A histidine on a short helix, flanked by a proline and several aromatic side chains, marks the site where this nanobody meets its target, a KTSC domain-containing protein from Bacillaceae.

Target sequence: MTNRSDHVAGATINSVSYDEKTYTLYVKFDNNVTHIFHDIPSHIYVALSSQTVDDREQYYEEKLKGQFRSQIIDPNS

Starting nanobody: QVQLVESGGALVQPGGSLRLSCAASGFISSDDYLRWYRQAPGKEREWVAGMNARIGSTSYEDSVKGRFTISRDDARNTVYLQMNSLKPEDTAVYYCNVFSFLDYWGQGTQVTVSS

Structure prediction before any mutation:
């Protein structure tokens, strides 16, 4: 599904994937909920998948959540 | 490195229109994301609209969809927010933002919607 795939260790983020053709970022959490973000520039994926940020969940809250067009996929809903 | 100056904020009546401008000095990369935020008194700053600089696609917070339009003039290195059908709840300081590897912010421009 992605040109680059990475698993993010931590309390809430399980993995991050990015589709460079569609500019779509997928953030999967430990509870299997996936947040899909649209129109994402690649530097955001690079930041989340690299060691350039100290706290990936804080980056997500400060830079992504509620600040891009997005949707939530909850397998239990 | 990138400096942003907003203008165009004004007092308008409900139902009116405004166009905000954000003049950028310095380079805006195709990998940047262009955004408008607003902050009403006593509230946290909230995202309003965004545009991917490479593909030109746009997105909007639900309460402004169909009323606000973000756009860009590359020749003038300027980002715009066209605001139509303005409501009292749109009253806020509006901020321009370029989300590059670093965040760049303008100083804000006041929009007041009141009869």
């Amino acid at each position: 599904m992605t040109n680059r795939s990475d698993h993010v260790a931590g309390a809430t983020i399980n993995s991050v994937s990015y589709d460079e053709k569609t500019y779509t970022l997928y953030v999967k959490f430990d509870n299997n909920v996936t947040h899909i973000f649209h129109d994402i520039p690649s530097h955001i994926y690079v930041a989340l998948s690299s060691q350039t940020v100290d706290d990936r969940e804080q980056y997500y809250e400060e830079k992504l959540k509620g600040q891009f067009r997005s949707q939530i996929i909850d397998p239990n809903s | 490195q990138v400096q942003l100056v907003e203008s165009g904020g004004a007092l308008v009546q409900p139902g009116g229109s405004l166009r905000l401008s954000c003049a950028a000095s310095g380079f805006i990369s195709s990998d940047d994301y262009l955004r408008w935020y607003r902050q009403a008194p006593g509230k946290e700053r909230e995202w309003v609209a965004g545009m991917n600089a490479r593909i030109g696609s746009t997105s909007y917070e639900d309460s402004v969809k169909g009323r606000f339009t973000i756009s860009r003039d590359d020749a003038r290195n300027t980002v715009y927010l066209q605001m139509n059908s303005l409501k009292p709840e749109d009253t806020a300081v509006y901020y321009c933002n370029v989300f590059s590897f670093l965040d760049y912010w303008g100083q804000g421009t006041q929009v007041t919607v009141s009869s």

Every structure and binding outcome here is computed, not measured. Numbering runs sequentially along each chain, without an antibody scheme. Changes are always in the binder, and the baseline is the best design so far.

## Trial 1

Asp31 hydrogen-bonds to target Ser42 and His43, Tyr33 rests against target Pro41 and Phe68, and Phe101 grazes His43. How does Asp31→Trp + Tyr33→His + Phe101→Tyr change affinity?

Result: Predicted affinity falls sharply, with no reliable pose. Lost hydrogen bonds and poorer aromatic packing may both contribute.

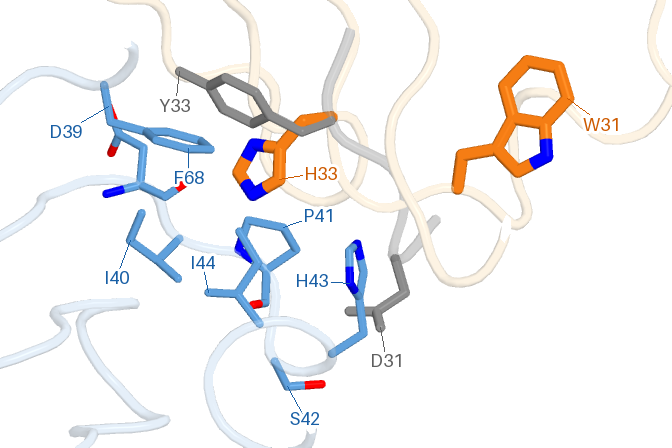
Tyr33→His and Asp31→Trp laid onto the earlier pose near target Pro41, Ser42 and Phe68, with old side chains gray, new ones orange and target residues blue. Here and below, any dashes link polar atoms that lie close in one sampled model; the description keeps to bonds found in a majority of the models.

## Trial 2

Beside Tyr33, CDR1's Arg35 brushes target Lys63, Gln67 and Phe68. What would you expect from Tyr33→Glu + Arg35→Lys?

Result: Expect much weaker binding; the modelled placement is uncertain. Glutamate plausibly suits the nonpolar Pro41 and Phe68 poorly, though neither change is isolated.

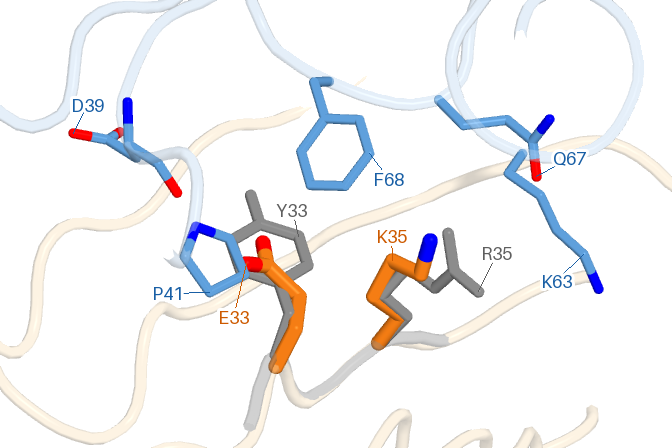
Tyr33→Glu and Arg35→Lys laid onto the earlier pose near target Pro41, Gln67 and Phe68.

## Trial 3

Ser100, in CDR3, only skims target His43. Is Ser100→His worse at binding than the baseline?

Result: Yes, far worse in the prediction, with no dependable pose. Serine's slight contact does not explain this.

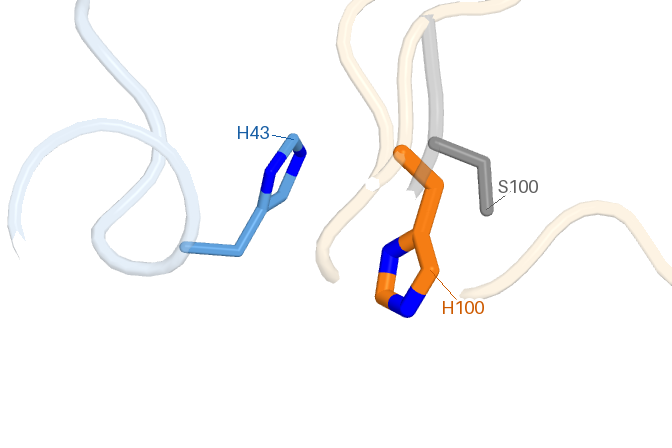
Ser100→His beside target His43.

## Trial 4

Asn52, in CDR2, hydrogen-bonds to the backbone of target Asp39. Is Asn52→Phe predicted to bind more strongly?

Result: Yes, much more strongly, and it becomes the baseline. Phe52 lies against target Tyr23, Asp39, Ile40 and Pro41, while binder Asp31 gains packing with Pro41 and Ser42. Covering this largely nonpolar patch is apparently worth more than one hydrogen bond.

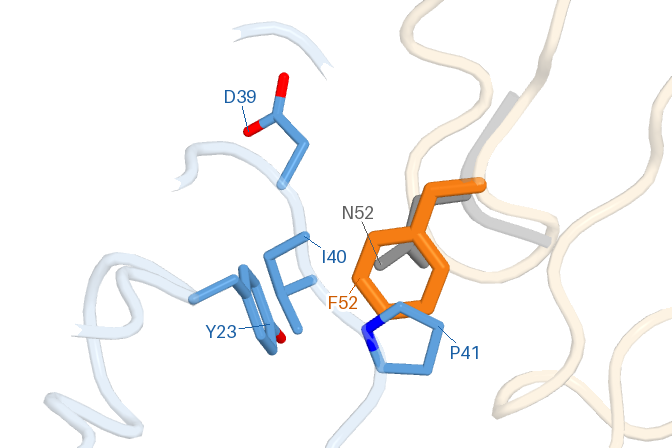
Asn52→Phe with target Tyr23, Asp39, Ile40 and Pro41.

## Trial 5

Ser100 now hydrogen-bonds through its backbone to target His43. What happens to binding with Ser100→Tyr?

Result: It likely drops steeply, and no convincing complex emerges. A bulky ring may unsettle the loop in this background.

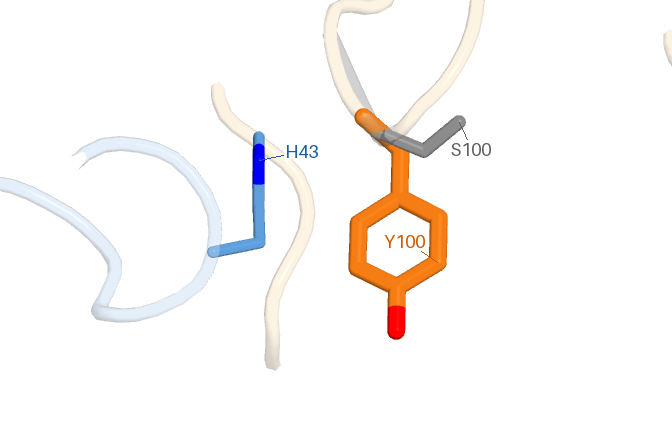
Ser100→Tyr beside target His43.

## Trial 6

Ser59, in CDR2, grazes target Arg69, and Ser100 retains its bond to His43. Statement: Ser59→Asn + Ser100→Tyr would impair recognition. True?

Result: True, predicted recognition is impaired, though less than with Tyr100 alone. Asn59 meets target Gln67 and Phe68 and hydrogen-bonds to Arg69's backbone, probably offsetting some damage. Tyr100 makes no lasting contact, and binder Asp31 loses its bonds to Ser42.

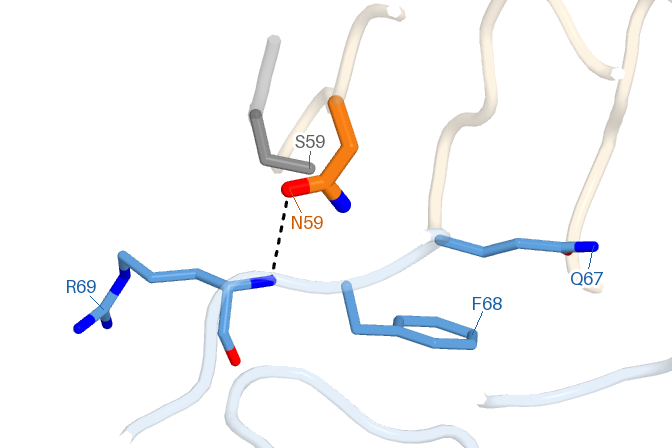
Ser59→Asn with target Gln67, Phe68 and Arg69.

## Trial 7

Ile55, in CDR2, leans on target Tyr23; Ser59 and Ser100 still meet Arg69 and His43. How does Ile55→Leu + Ser59→Asn + Ser100→Tyr change affinity?

Result: It probably raises it, and all three are kept. Leu55 contacts target Tyr23 and Asp39, Asn59 bonds to the Gln67 and Arg69 backbones, and Tyr100 settles against His43. Binder Tyr33 and Arg35 gain bonds to Gln67, while Asp31 loses those to Ser42. Only Leu55 separates this from trial 6, so its different branching may let the interface seat better.

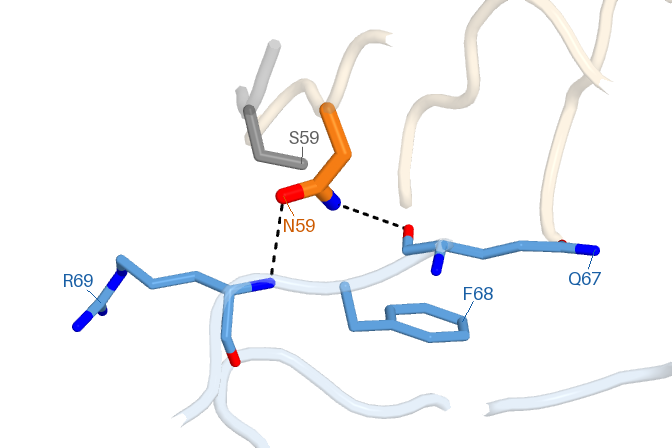
Ser59→Asn among target Gln67, Phe68 and Arg69.

## Trial 8

Phe52 covers the target patch from Tyr23 to Pro41, and Arg54 also touches Tyr23. What would you expect from Phe52→Asn + Arg54→Met?

Result: Much weaker binding, likely, without a trustworthy pose. Losing the ring fits trial 4, leaving methionine's effect unknown.

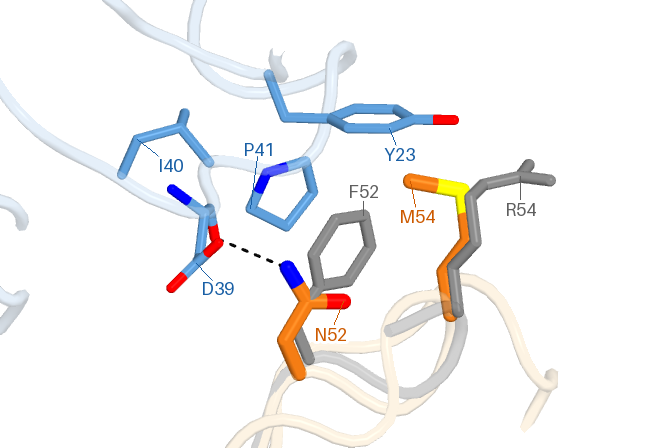
Phe52→Asn and Arg54→Met near target Tyr23, Asp39 and Pro41.

## Trial 9

Asp31 now just brushes target Pro41 and His43, while Tyr33 contacts Pro41 and Phe68 and bonds to Gln67's backbone. Is Asp31→Gly + Tyr33→Trp worse at binding than the baseline?

Result: Yes, it is predicted to be far worse, its position unresolved. Tryptophan lacks tyrosine's hydroxyl, and glycine may loosen CDR1.

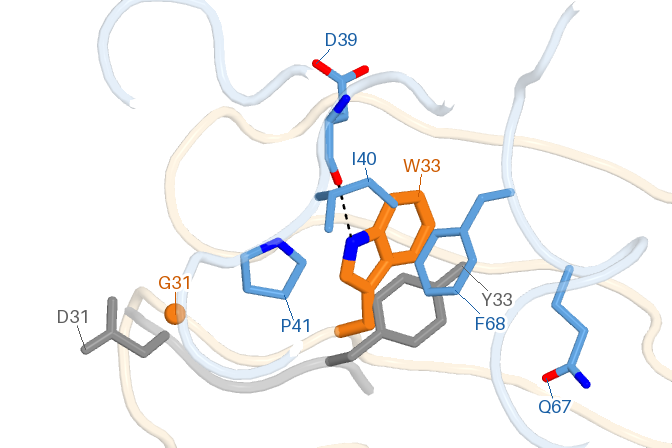
Tyr33→Trp and Asp31→Gly near target Pro41, Gln67 and Phe68.

## Trial 10

Besides Phe52 on its patch, Phe101 contacts target His43 and Val46, and Asp103 forms a salt bridge with target Lys63. Is Phe52→Asp + Phe101→Gly + Asp103→Asn predicted to bind more strongly?

Result: No, far more weakly, with no credible pose. Two rings and the salt bridge go together, and Asp52 could repel target Asp39.

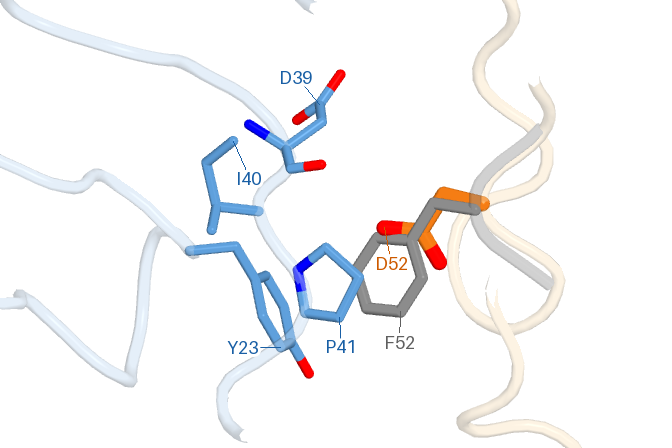
Phe52→Asp laid onto the earlier pose near target Tyr23, Asp39 and Pro41.

## Trial 11

Phe99, in CDR3, nestles among target His43, Ile44, Tyr59 and Lys63. Binder Asn59 bonds to the target backbone, and Phe52 covers its patch. What happens to binding with Phe52→Asn + Asn59→Ser + Phe99→Leu?

Result: It likely falls a long way, and docking is uncertain. The two reversions could suffice, so leucine cannot be judged separately.

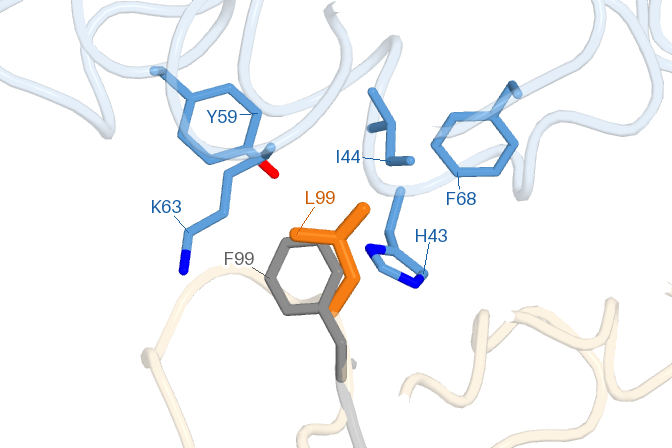
Phe99→Leu near target His43, Ile44, Tyr59 and Lys63.

## Trial 12

Ser57, in CDR2, hydrogen-bonds to target Asp39; Asp31 and Phe99 both adjoin target His43. Statement: Asp31→Tyr + Ser57→Asn + Phe99→His would impair recognition. True?

Result: True, severely so in the model, which finds no firm placement. Histidine may be too polar beside target Ile44, and the other, larger side chains may crowd the interface.

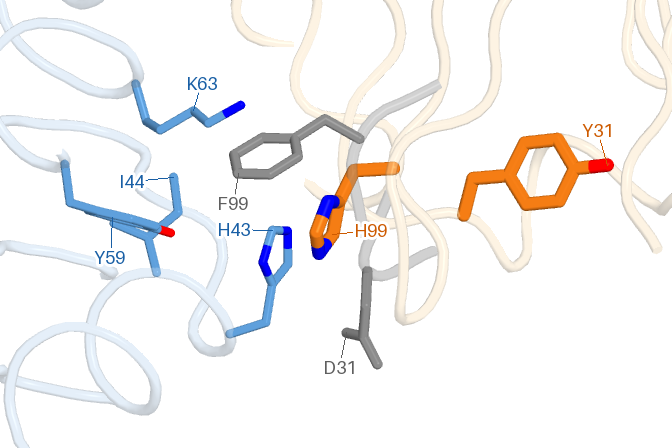
Phe99→His and Asp31→Tyr laid onto the earlier pose near target His43, Ile44 and Tyr59.

## Trial 13

Leu55 touches target Tyr23 and Asp39, while Phe99 and Phe101 lie along the target's His43 helix. How does Leu55→Arg + Phe99→Tyr + Phe101→Glu change affinity?

Result: It probably lowers it greatly, leaving no reliable pose. All three changes add polar groups where hydrocarbon met the target, a plausible shared cost.

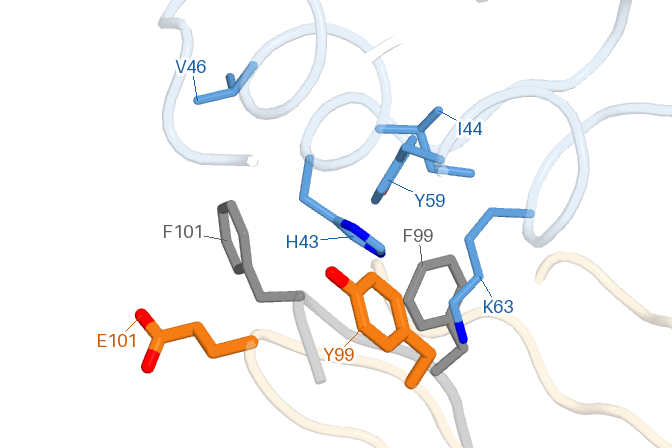
Phe99→Tyr and Phe101→Glu near target His43, Ile44 and Val46.

## Trial 14

Asp31 skims target Pro41 and His43, Tyr100 rests against His43, and Asp103 pairs with target Lys63. What would you expect from Asp31→Asn + Tyr100→Asp + Asp103→Arg?

Result: Expect far weaker binding, with the complex poorly defined. Arg103 would face a like charge, and Asp100 gives up the ring contact.

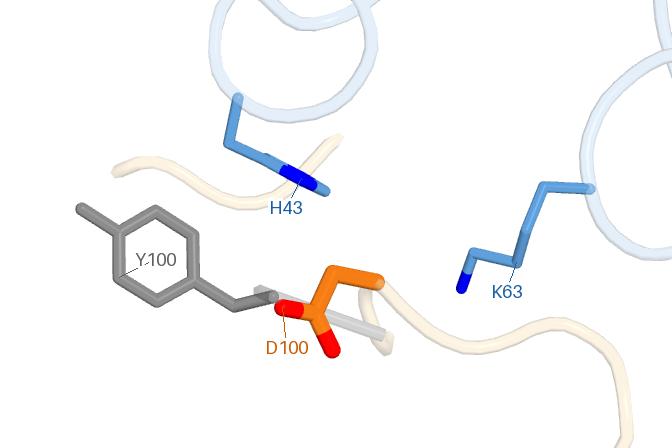
Tyr100→Asp near target His43 and Lys63.

## Trial 15

Arg35 bonds to target Gln67 but sits near the similarly positive Lys63; Phe99 and Phe101 both hold His43. Is Arg35→Asp + Phe99→Met + Phe101→Tyr worse at binding than the baseline?

Result: Yes, far worse by prediction. Asp35 gains a salt bridge to Lys63, but Met99 and Tyr101 make no persistent contact, and binder Tyr33, Tyr37 and Asn59 lose bonds to Gln67. One ion pair seemingly cannot repay those losses.

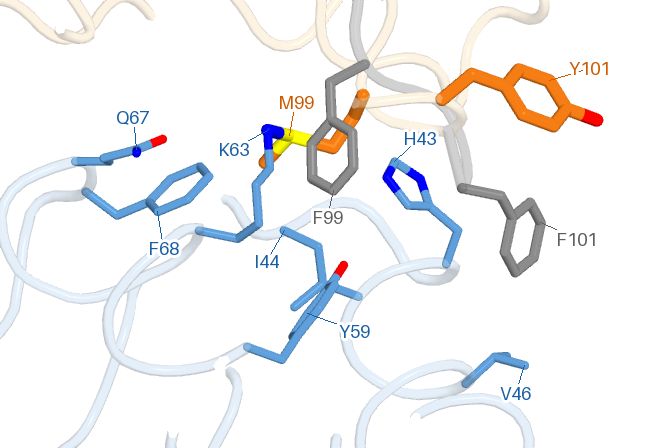
Phe99→Met and Phe101→Tyr near target His43, Ile44, Val46 and Tyr59.

## Trial 16

Ser57 bonds to target Asp39, and Tyr100 leans on target His43. Is Ser57→Arg + Tyr100→Lys predicted to bind more strongly?

Result: No, it appears much weaker, with no settled pose. Arginine could pair with Asp39, but may be too large here or repelled by target Arg69; lysine's share is unknown.

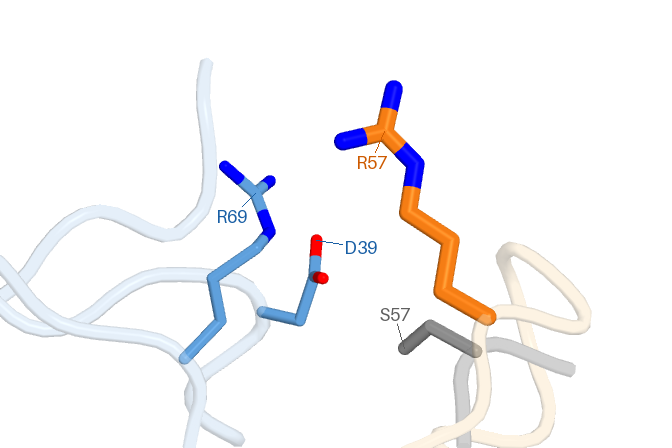
Ser57→Arg near target Asp39 and Arg69.

## Trial 17

Asp32, in CDR1, has no regular target contact, and Arg35 bonds to target Gln67 near Lys63. What happens to binding with Asp32→Ala + Arg35→Lys?

Result: It likely goes up, and both are kept. Lys35 preserves the Gln67 bond without the close approach to Lys63. Ala32 grazes target Pro41, and binder Asp31 regains its Pro41 contact and Ser42 bonds. Reduced repulsion or a better-seated CDR1 could be responsible. Lys35's presence here also points to Glu33 as the likelier problem in trial 2.

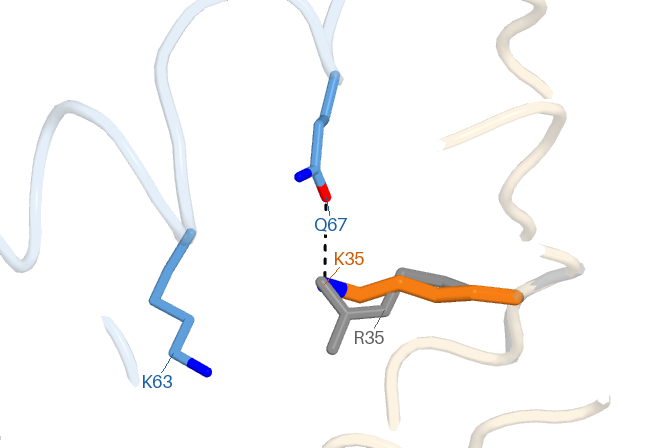
Arg35→Lys with target Lys63 and Gln67.

## What the target wants

The best design carries Asp32→Ala + Arg35→Lys + Asn52→Phe + Ile55→Leu + Ser59→Asn + Ser100→Tyr. It is predicted to bind far better than the start, through a confidently modelled interface.

Final sequence: QVQLVESGGALVQPGGSLRLSCAASGFISSDAYLKWYRQAPGKEREWVAGMFARLGSTNYEDSVKGRFTISRDDARNTVYLQMNSLKPEDTAVYYCNVFYFLDYWGQGTQVTVSS

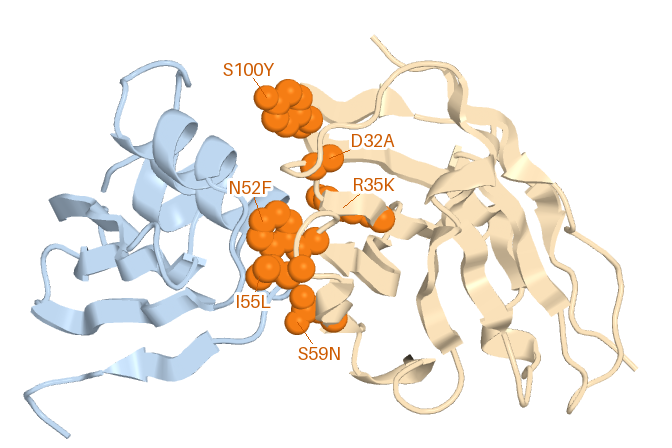
The final complex, with the target pale blue, the binder pale orange and changed side chains as orange spheres.

The predictions favor aromatic cover over the target's nonpolar surfaces. The clearest case is binder Phe52, supported by Leu55, near target Tyr23 and Asp39. Binder Tyr33 covers Pro41 and Phe68, while Phe99 and Phe101 line the His43 helix. Tyr100 is favored only in combination with Leu55 and Asn59.

Around these, the models favor matched polar partners: binder Asp31 for target Ser42 and His43, Ser57 for Asp39, Lys35 for Gln67, Asn59 for the Gln67 and Arg69 backbones, and Asp103 for Lys63.

They disfavor shrinking or charging the aromatic positions, replacing Phe99 or Tyr33 even with similar rings, and bringing positive charge close to target Lys63. Most of these warnings come from combined changes, so they are less certain for any single position.